User: How can a small helical protein suit a surface where greasy helix faces lie beside polar side chains and exposed backbone? The target is a glycosyl transferase family 28 C-terminal domain-containing protein from Pseudomonadota, and the design is a 63-residue minibinder.

Target sequence: MIFLTLGTQLPFDRLVQALDDVAKDLNETIYGQIGHGTYKPANFEADALLTPTEFSKRFEEARVIVGHAGIGTILSGIQAQKPLVLMARQAKHGEHRNDHQLATVSQVRKIDGVYIVEGADDLRSVLKSTELNPMQNAASKSRENLVTSLRNEIWEGRYSV

Starting binder: SREERDARLRRILERALESADSKEDALQVMFAFSERFLGSMDETDAFFDRQGIAELIARFNGQ

Backbone model:
């Protein structure tokens, strides 16, 4: 199953339309969490919002995640060990007030399990591949050191929320 | 205020990133950070967008 997620704050009709075009030629099930954009996909089921439980279920069941190039999506792909197919929002298309997602893409495109797409043609090529690498969620000394640092900050009481 | 909370969180994040040795390590640090201090994928996206996260990751270019 292919899971499209856009988050809940900004529409991304260009990506929804690109995936809808690709869906015509795919035999694989596609499901989308697409927020409140104006484009309605014709070739796959989508909802504006999901509960956290529904979101986690879709994310875990997916073979591949299609999404915007937001750091939250990238970190979720690491946790779930999924291939990520990312399109950056661009200010020139009115998709974001800035181009921070283009900068994000430039920094993460070489990470194993990350696949950057710009339109329907490269999206189609990636999604038809049977050899997509998952993102890795390996334990590391840096992660263990972070957990220790966060405990120390909590014990000092400086970071209540 | 959000600005005060962001400044505190940025300081924690910067300190935590001092131990990271690669982009992959930095992303693991950011994952643990967001799990502890940020409640959702949307909140994580909004926070890091405000902080200019690409520049934080770029410090590990050439790793």
């Amino acid at each position: 199953m292919i899971f499209l997620t856009l988050g809940t704050q900004l529409p991304f009709d260009r990506l929804v339309q690109a995936l809808d075009d690709v869906a015509k030629d795919l035999n694989e099930t596609i499901y989308g969490q697409i927020g409140h954009g104006t484009y309605k996909p014709a070739n796959f089921e989508a909802d504006a919002l999901l509960t956290p439980t529904e979101f986690s279920k879709r994310f875990e069941e997916a073979r591949v995640i299609v999404g915007h190039a937001g750091i939250g999506t990238i970190l979720s792909g690491i946790q779930a060990q999924k291939p990520l197919v990312l399109m950056a929002r661009q200010a020139k298309h009115g998709e974001h007030r800035n181009d921070h997602q283009l900068a994000t893409v430039s920094q993460v495109r070489k990470i194993d399990g990350v696949y950057i797409v710009e339109g329907a043609d490269d999206l189609r090529s990636v999604l038809k591949s049977t050899e997509l690498n998952p993102m890795q969620n390996a334990a590391s000394k840096s992660r263990e050191n972070l957990v220790t640092s966060l405990r120390n900050e909590i014990w000092e009481g400086r970071y209540s929320v | 205020s959000r600005e005060e909370r962001d400044a505190r969180l940025r300081r924690i994040l910067e300190r935590a990133l001092e131990s990271a040795d690669s982009k992959e390590d930095a992303l693991q640090v950011m994952f643990a950070f967001s799990e502890r201090f940020l409640g959702s994928m949307d909140e994580t996206d909004a926070f890091f967008d405000r902080q200019g996260i690409a520049e934080l990751i770029a410090r590990f270019n050439g790793q």

Reply: It has to cover nonpolar groups while offering partners to the polar groups it takes away from water. All structures and binding effects here come from computation, and only experiments could confirm them.

User: Take each step against the parent, meaning the best design so far. What does tryptophan in place of Arg8 do in the binder's first helix?

Reply: It is predicted to be neutral. Arginine grazes target Arg158, Tyr159 and Ser160, whereas tryptophan rests on target Ile154. Binder Arg15 loses a potentially repulsive approach to Arg158, but binder Phe37 loses its contact with Tyr159. These effects may cancel, and the parent stays.

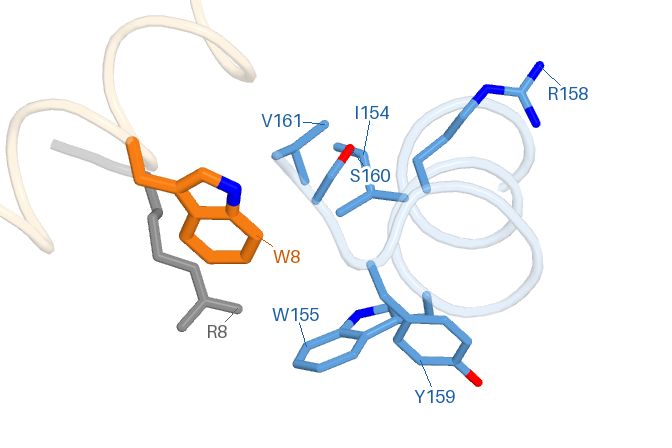
Tryptophan (orange) in place of Arg8 (gray), with target residues including Ile154, Arg158 and Tyr159 in blue. Throughout, dashed lines are the polar contacts of just the one model drawn; some don't hold up in repeat predictions, and the text doesn't count them.

User: And proline in place of Phe33, in the second helix?

Reply: That is predicted to be severely damaging. Phenylalanine only brushes target Leu146, yet the variant has no reliable bound arrangement. Proline lacks the amide hydrogen that a helix needs, so the likely cause is a disturbed binder fold.

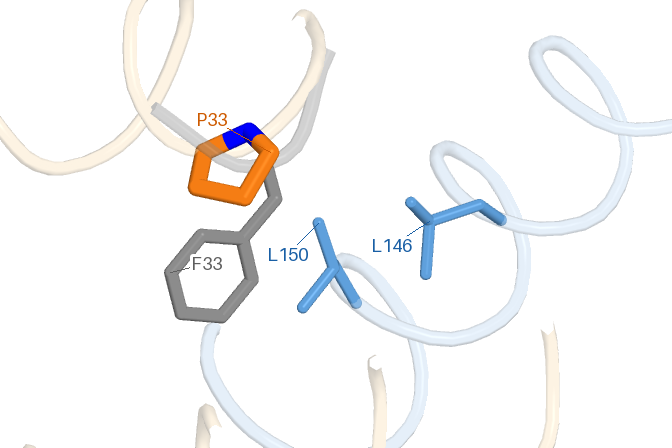
Proline in place of Phe33, with target Leu146 and Leu150.

User: What about valine in place of Ala46, in the third helix?

Reply: This replacement is predicted to be strongly deleterious. Alanine makes a glancing contact with target Gln9, and the valine variant cannot be placed with confidence. Valine's branching may crowd the site or strain the helix, though the contacts cannot settle this.

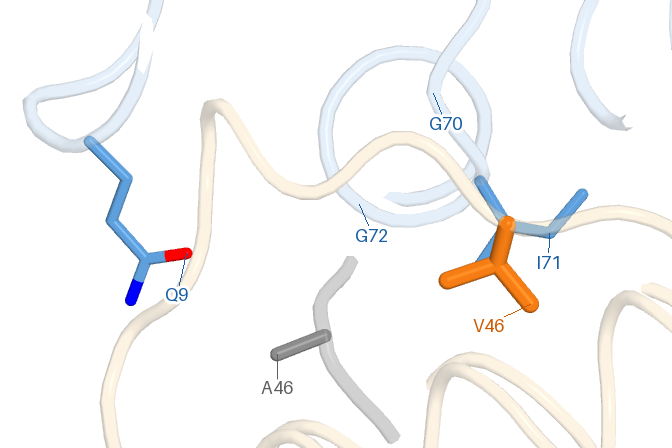
Valine in place of Ala46, overlaid on the parent's pose, with target Gln9, Gly70, Ile71 and Gly72.

User: How does leucine in place of Phe31 fare, in the second helix?

Reply: It is predicted to be highly beneficial, and this variant becomes the parent. Both side chains lie against target Leu75 and Gln79. Binder Glu35 now gains a hydrogen bond to Gln79 and a salt bridge to target Arg143, while binder Phe37 leaves target Tyr159. The smaller leucine may let the neighboring polar groups meet.

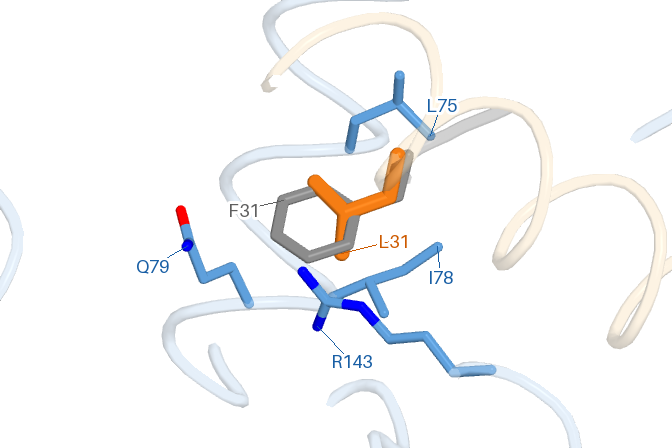
Leucine in place of Phe31, with target Leu75, Ile78, Gln79 and Arg143.

User: What follows from tryptophan in place of Ser19, in the first helix?

Reply: The change is predicted to be tolerated, without displacing the parent. Serine has no persistent partner, and the large ring only skims target Ser149, so it probably buries little surface. Binder Met30 also loses contact with target Ile71.

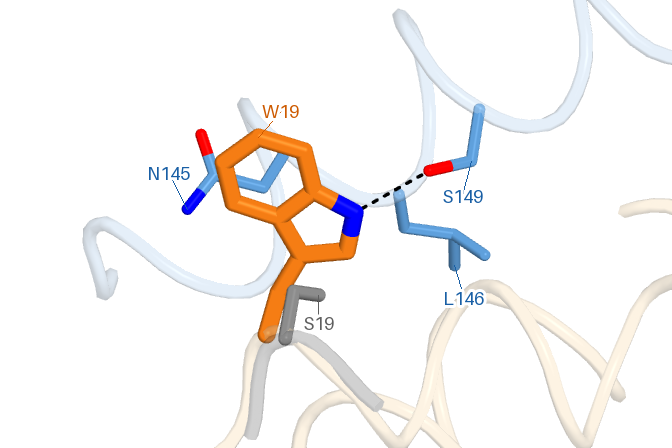
Tryptophan in place of Ser19, with target Asn145, Leu146 and Ser149.

User: And leucine in place of Asp49, in the third helix?

Reply: Leucine is predicted to be very damaging here. The parent has a backbone hydrogen bond between Asp49 and target His100, while the variant finds no dependable pose. A backbone bond alone does not explain this, but the position may need a polar side chain.

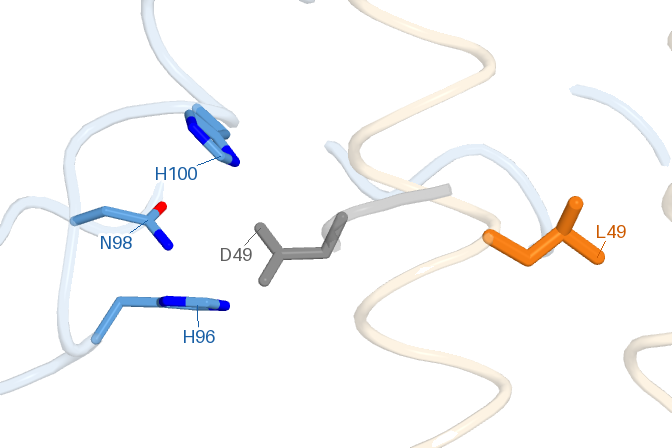
Leucine in place of Asp49, overlaid on the parent's pose, with target His96, Asn98 and His100.

User: Next door, what about leucine in place of Phe48?

Reply: This step is predicted to be strongly deleterious. Either residue touches target Ile71, but binder Met30 no longer does. The larger ring may fill this space more completely. The Met30 contact is unlikely to be the whole explanation, since it also disappears in a neutral variant.

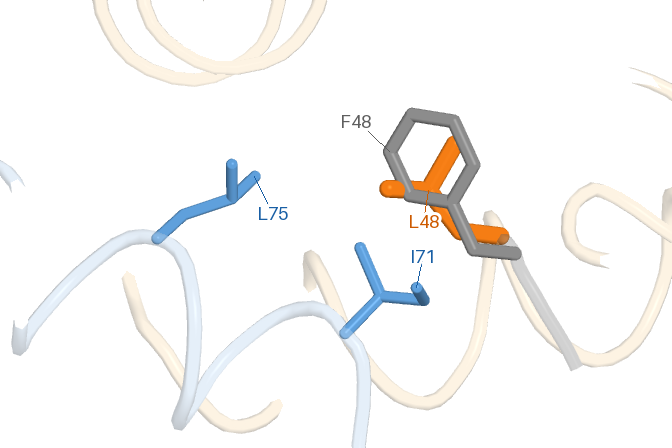
Leucine in place of Phe48, with target Ile71 and Leu75.

User: What does serine in place of Ile57 do, in the fourth helix?

Reply: Its effect is predicted to be neutral, so the parent stands. Serine still meets target Gln107. Binder Lys23 loses a hydrogen bond to that glutamine, and binder Ala54 leaves target Ala103. New contacts from binder Gln28, Met41 and Asp45 to target Ser140, Ser76 and Gly72, respectively, may compensate.

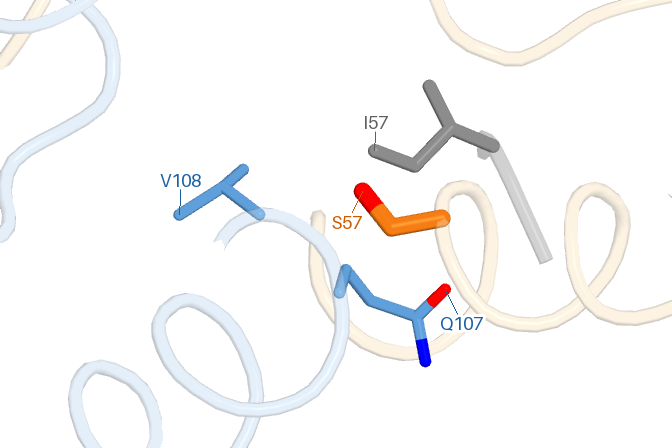
Serine in place of Ile57, with target Gln107 and Val108.

User: How about tyrosine in place of Gln28, in the second helix?

Reply: Tyrosine is predicted to be tolerated but is not kept. Glutamine hydrogen-bonds to target Asn137. Tyrosine spreads over target Ile78, Gln136, Asn137, Ala138 and Arg143, and bonds to the Gln136 backbone. That may be offset by binder Glu35 losing its salt bridge and binder Met30 leaving target Ile71.

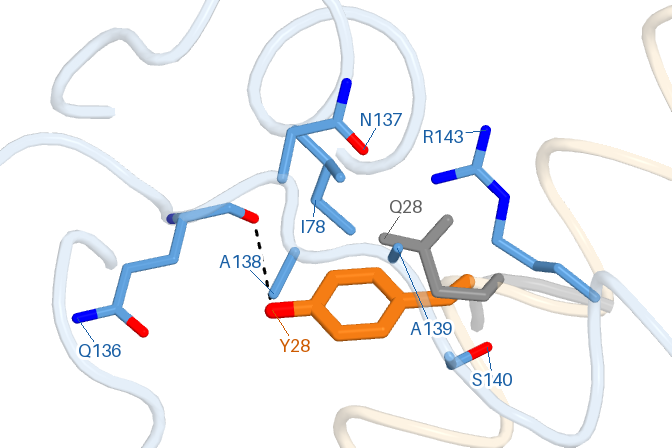
Tyrosine in place of Gln28, with target Ile78, Gln136, Asn137, Ala138 and Arg143.

User: Back in the first helix, what about phenylalanine in place of Ser19?

Reply: It is predicted to be neutral, and serine stays. Unlike serine, the ring lies against target Leu146, Ser149, Leu150, Glu153 and Ile154, while binder Arg36 and Phe37 reach target Trp155. The contacts do not explain why so much added packing brings no gain.

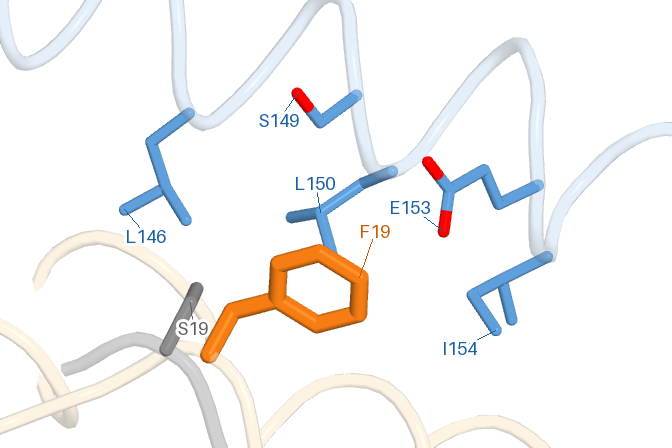
Phenylalanine in place of Ser19, with target Leu146, Ser149, Leu150, Glu153 and Ile154.

User: And leucine in place of Ile57, in the fourth helix?

Reply: This replacement is predicted to be advantageous and joins Leu31 in the parent. Both isomers rest on target Gln107. Binder Met30 leaves target Ile71 and binder Glu35 loses its salt bridge, so the contacts offer no clear reason. Leucine favors helices more than isoleucine or serine does, which could account for it.

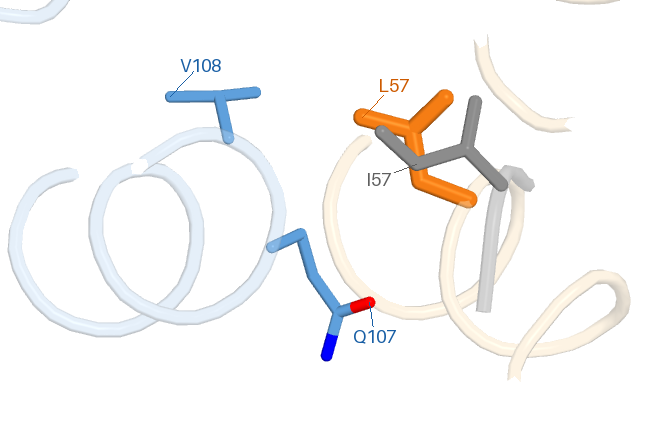
Leucine in place of Ile57, with target Gln107 and Val108.

User: What happens with valine in place of Asp45, in the third helix?

Reply: Valine is predicted to be tolerated, leaving the parent unchanged. Aspartate hydrogen-bonds to the backbone of target Ile71 and Gly72, which valine merely grazes. Binder Met30 shifts from target Leu75 to Ile71, binder Met41 leaves target Phe55, and binder Asp42 loses a bond to target Thr8. Sparing the cost of burying a charge might balance these losses.

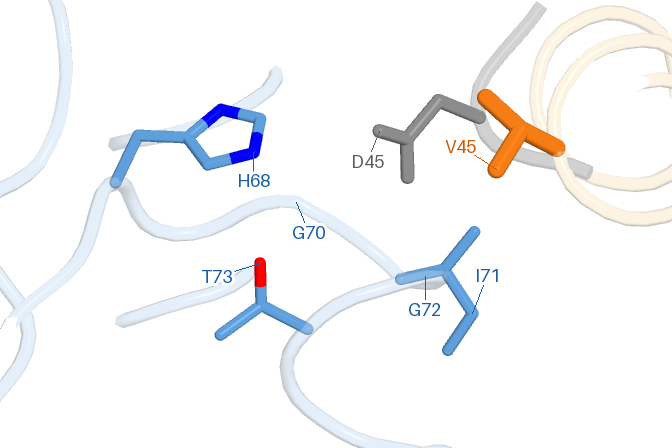
Valine in place of Asp45, with target His68, Gly70, Ile71, Gly72 and Thr73.

User: How does lysine in place of Arg36 fare, in the second helix?

Reply: The swap is predicted to be neutral and is not carried forward. Arginine has no lasting target contact, and lysine only brushes target Leu150. Keeping the charge at a peripheral position probably changes little.

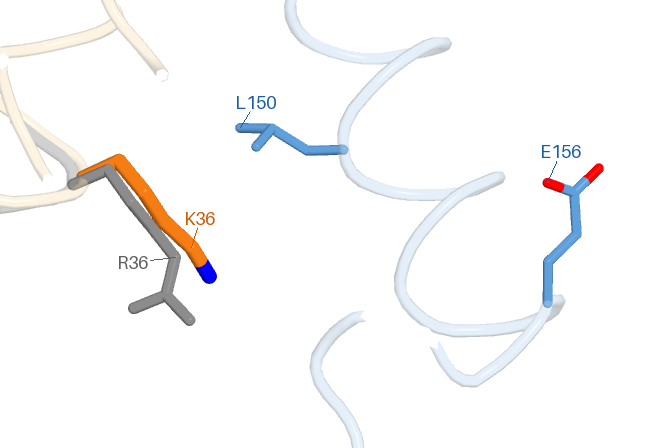
Lysine in place of Arg36, with target Leu150 and Glu156.

User: In the same helix, what about tyrosine in place of Leu31?

Reply: That is predicted to be deleterious. Tyrosine keeps the contacts with target Leu75 and Gln79, and binder Ile12 gains one with target Glu153. Since leucine outperforms both phenylalanine and tyrosine, this spot seems to prefer a compact aliphatic group to a ring.

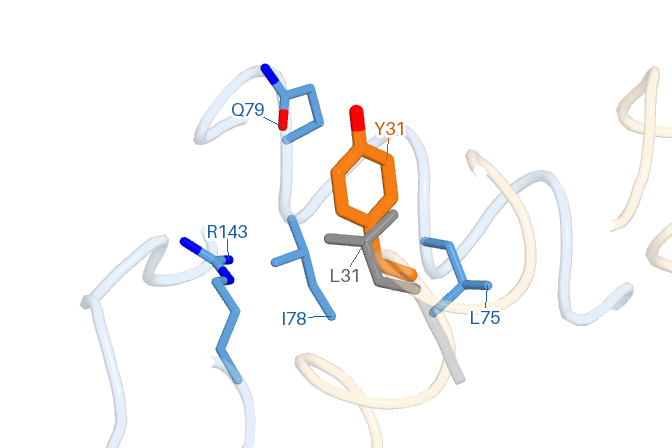
Tyrosine in place of Leu31, with target Leu75, Ile78, Gln79 and Arg143.

User: And alanine in place of Ile53, in the fourth helix?

Reply: Alanine is predicted to be beneficial and enters the parent. Like isoleucine, it touches target Ile71, which binder Met30 and Thr44 now also reach. Binder Asp49 regains its backbone hydrogen bond with target His100. The smaller side chain plausibly lets the binder settle around Ile71.

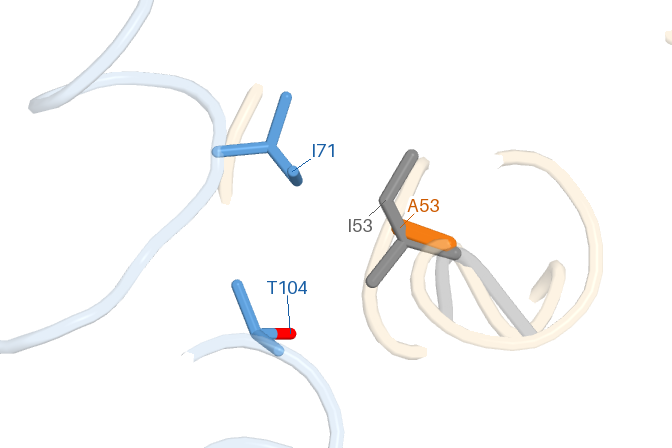
Alanine in place of Ile53, with target Ile71 and Thr104.

User: What does tyrosine in place of Lys23 do, in the second helix?

Reply: It is predicted to be severely damaging. Lysine hydrogen-bonds to both the backbone and side chain of target Gln107, whereas tyrosine only lies against target Gln107, Val108 and Ile111. Despite some new packing elsewhere, binder Asp49 loses its bonds to target His100 and binder Thr44 leaves target Ile71. Packing apparently cannot substitute for these polar links.

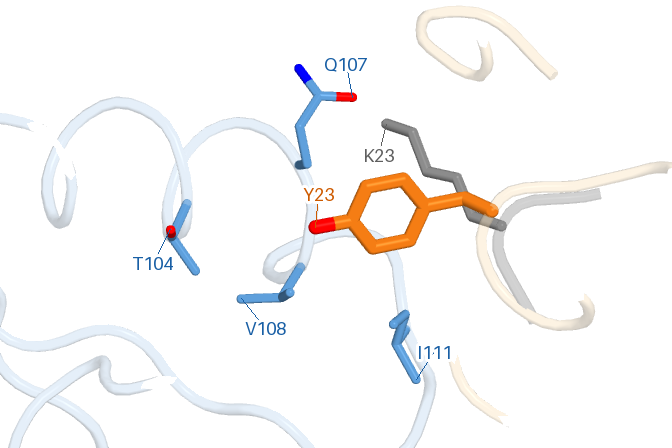
Tyrosine in place of Lys23, with target Thr104, Gln107, Val108 and Ile111.

User: One turn along, what about glutamate in place of Leu27?

Reply: This step is predicted to be strongly deleterious. Leucine covers target Leu75 and Ile78, but glutamate reaches only Ile78. Binder Lys23 and Asp49 also lose hydrogen bonds to target Gln107 and His100, respectively. A charge probably pays heavily for shedding water against this nonpolar patch.

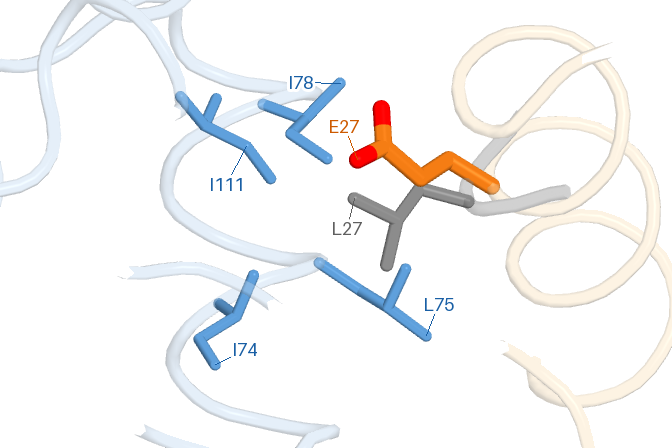
Glutamate in place of Leu27, with target Ile74, Leu75, Ile78 and Ile111.

User: Which design comes out best overall?

Reply: It has leucine in place of Phe31, alanine in place of Ile53 and leucine in place of Ile57, a combination predicted to be highly advantageous over the start, with a confidently modelled interface.

Its sequence: SREERDARLRRILERALESADSKEDALQVMLAFSERFLGSMDETDAFFDRQGAAELLARFNGQ

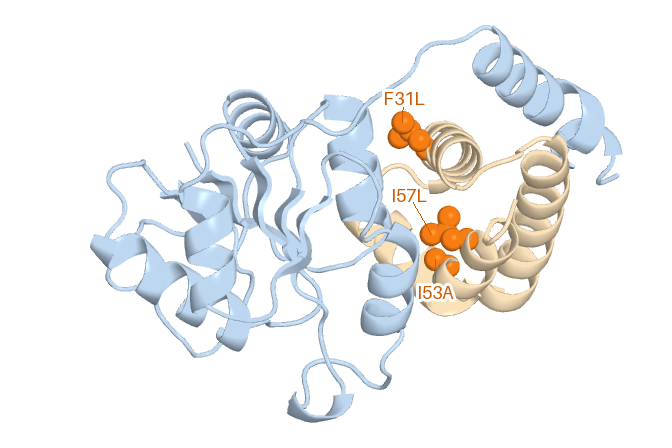
The whole complex, with the target pale blue, the binder pale orange, and the side chains of binder Leu31, Ala53 and Leu57 as orange spheres.

User: So what does this target want from a binder?

Reply: The predictions favor a closely fitted nonpolar surface over target Ile71, Leu75 and Ile78. On the binder, that means leucines at 27 and 31, the large ring of Phe48 and the small methyl group of Ala53. Around this core they favor polar links from binder Lys23 to target Gln107 and from binder Asp49 to target His100, with binder Leu57 also resting on Gln107.

They disfavor a charge at binder position 27, aromatic rings at 31, tyrosine at 23, leucine at 48 or 49, valine at 46 and proline at 33. Binder positions 8, 19, 28, 36 and 45 accept the replacements tried without improving, so added contact alone is a poor guide to predicted binding.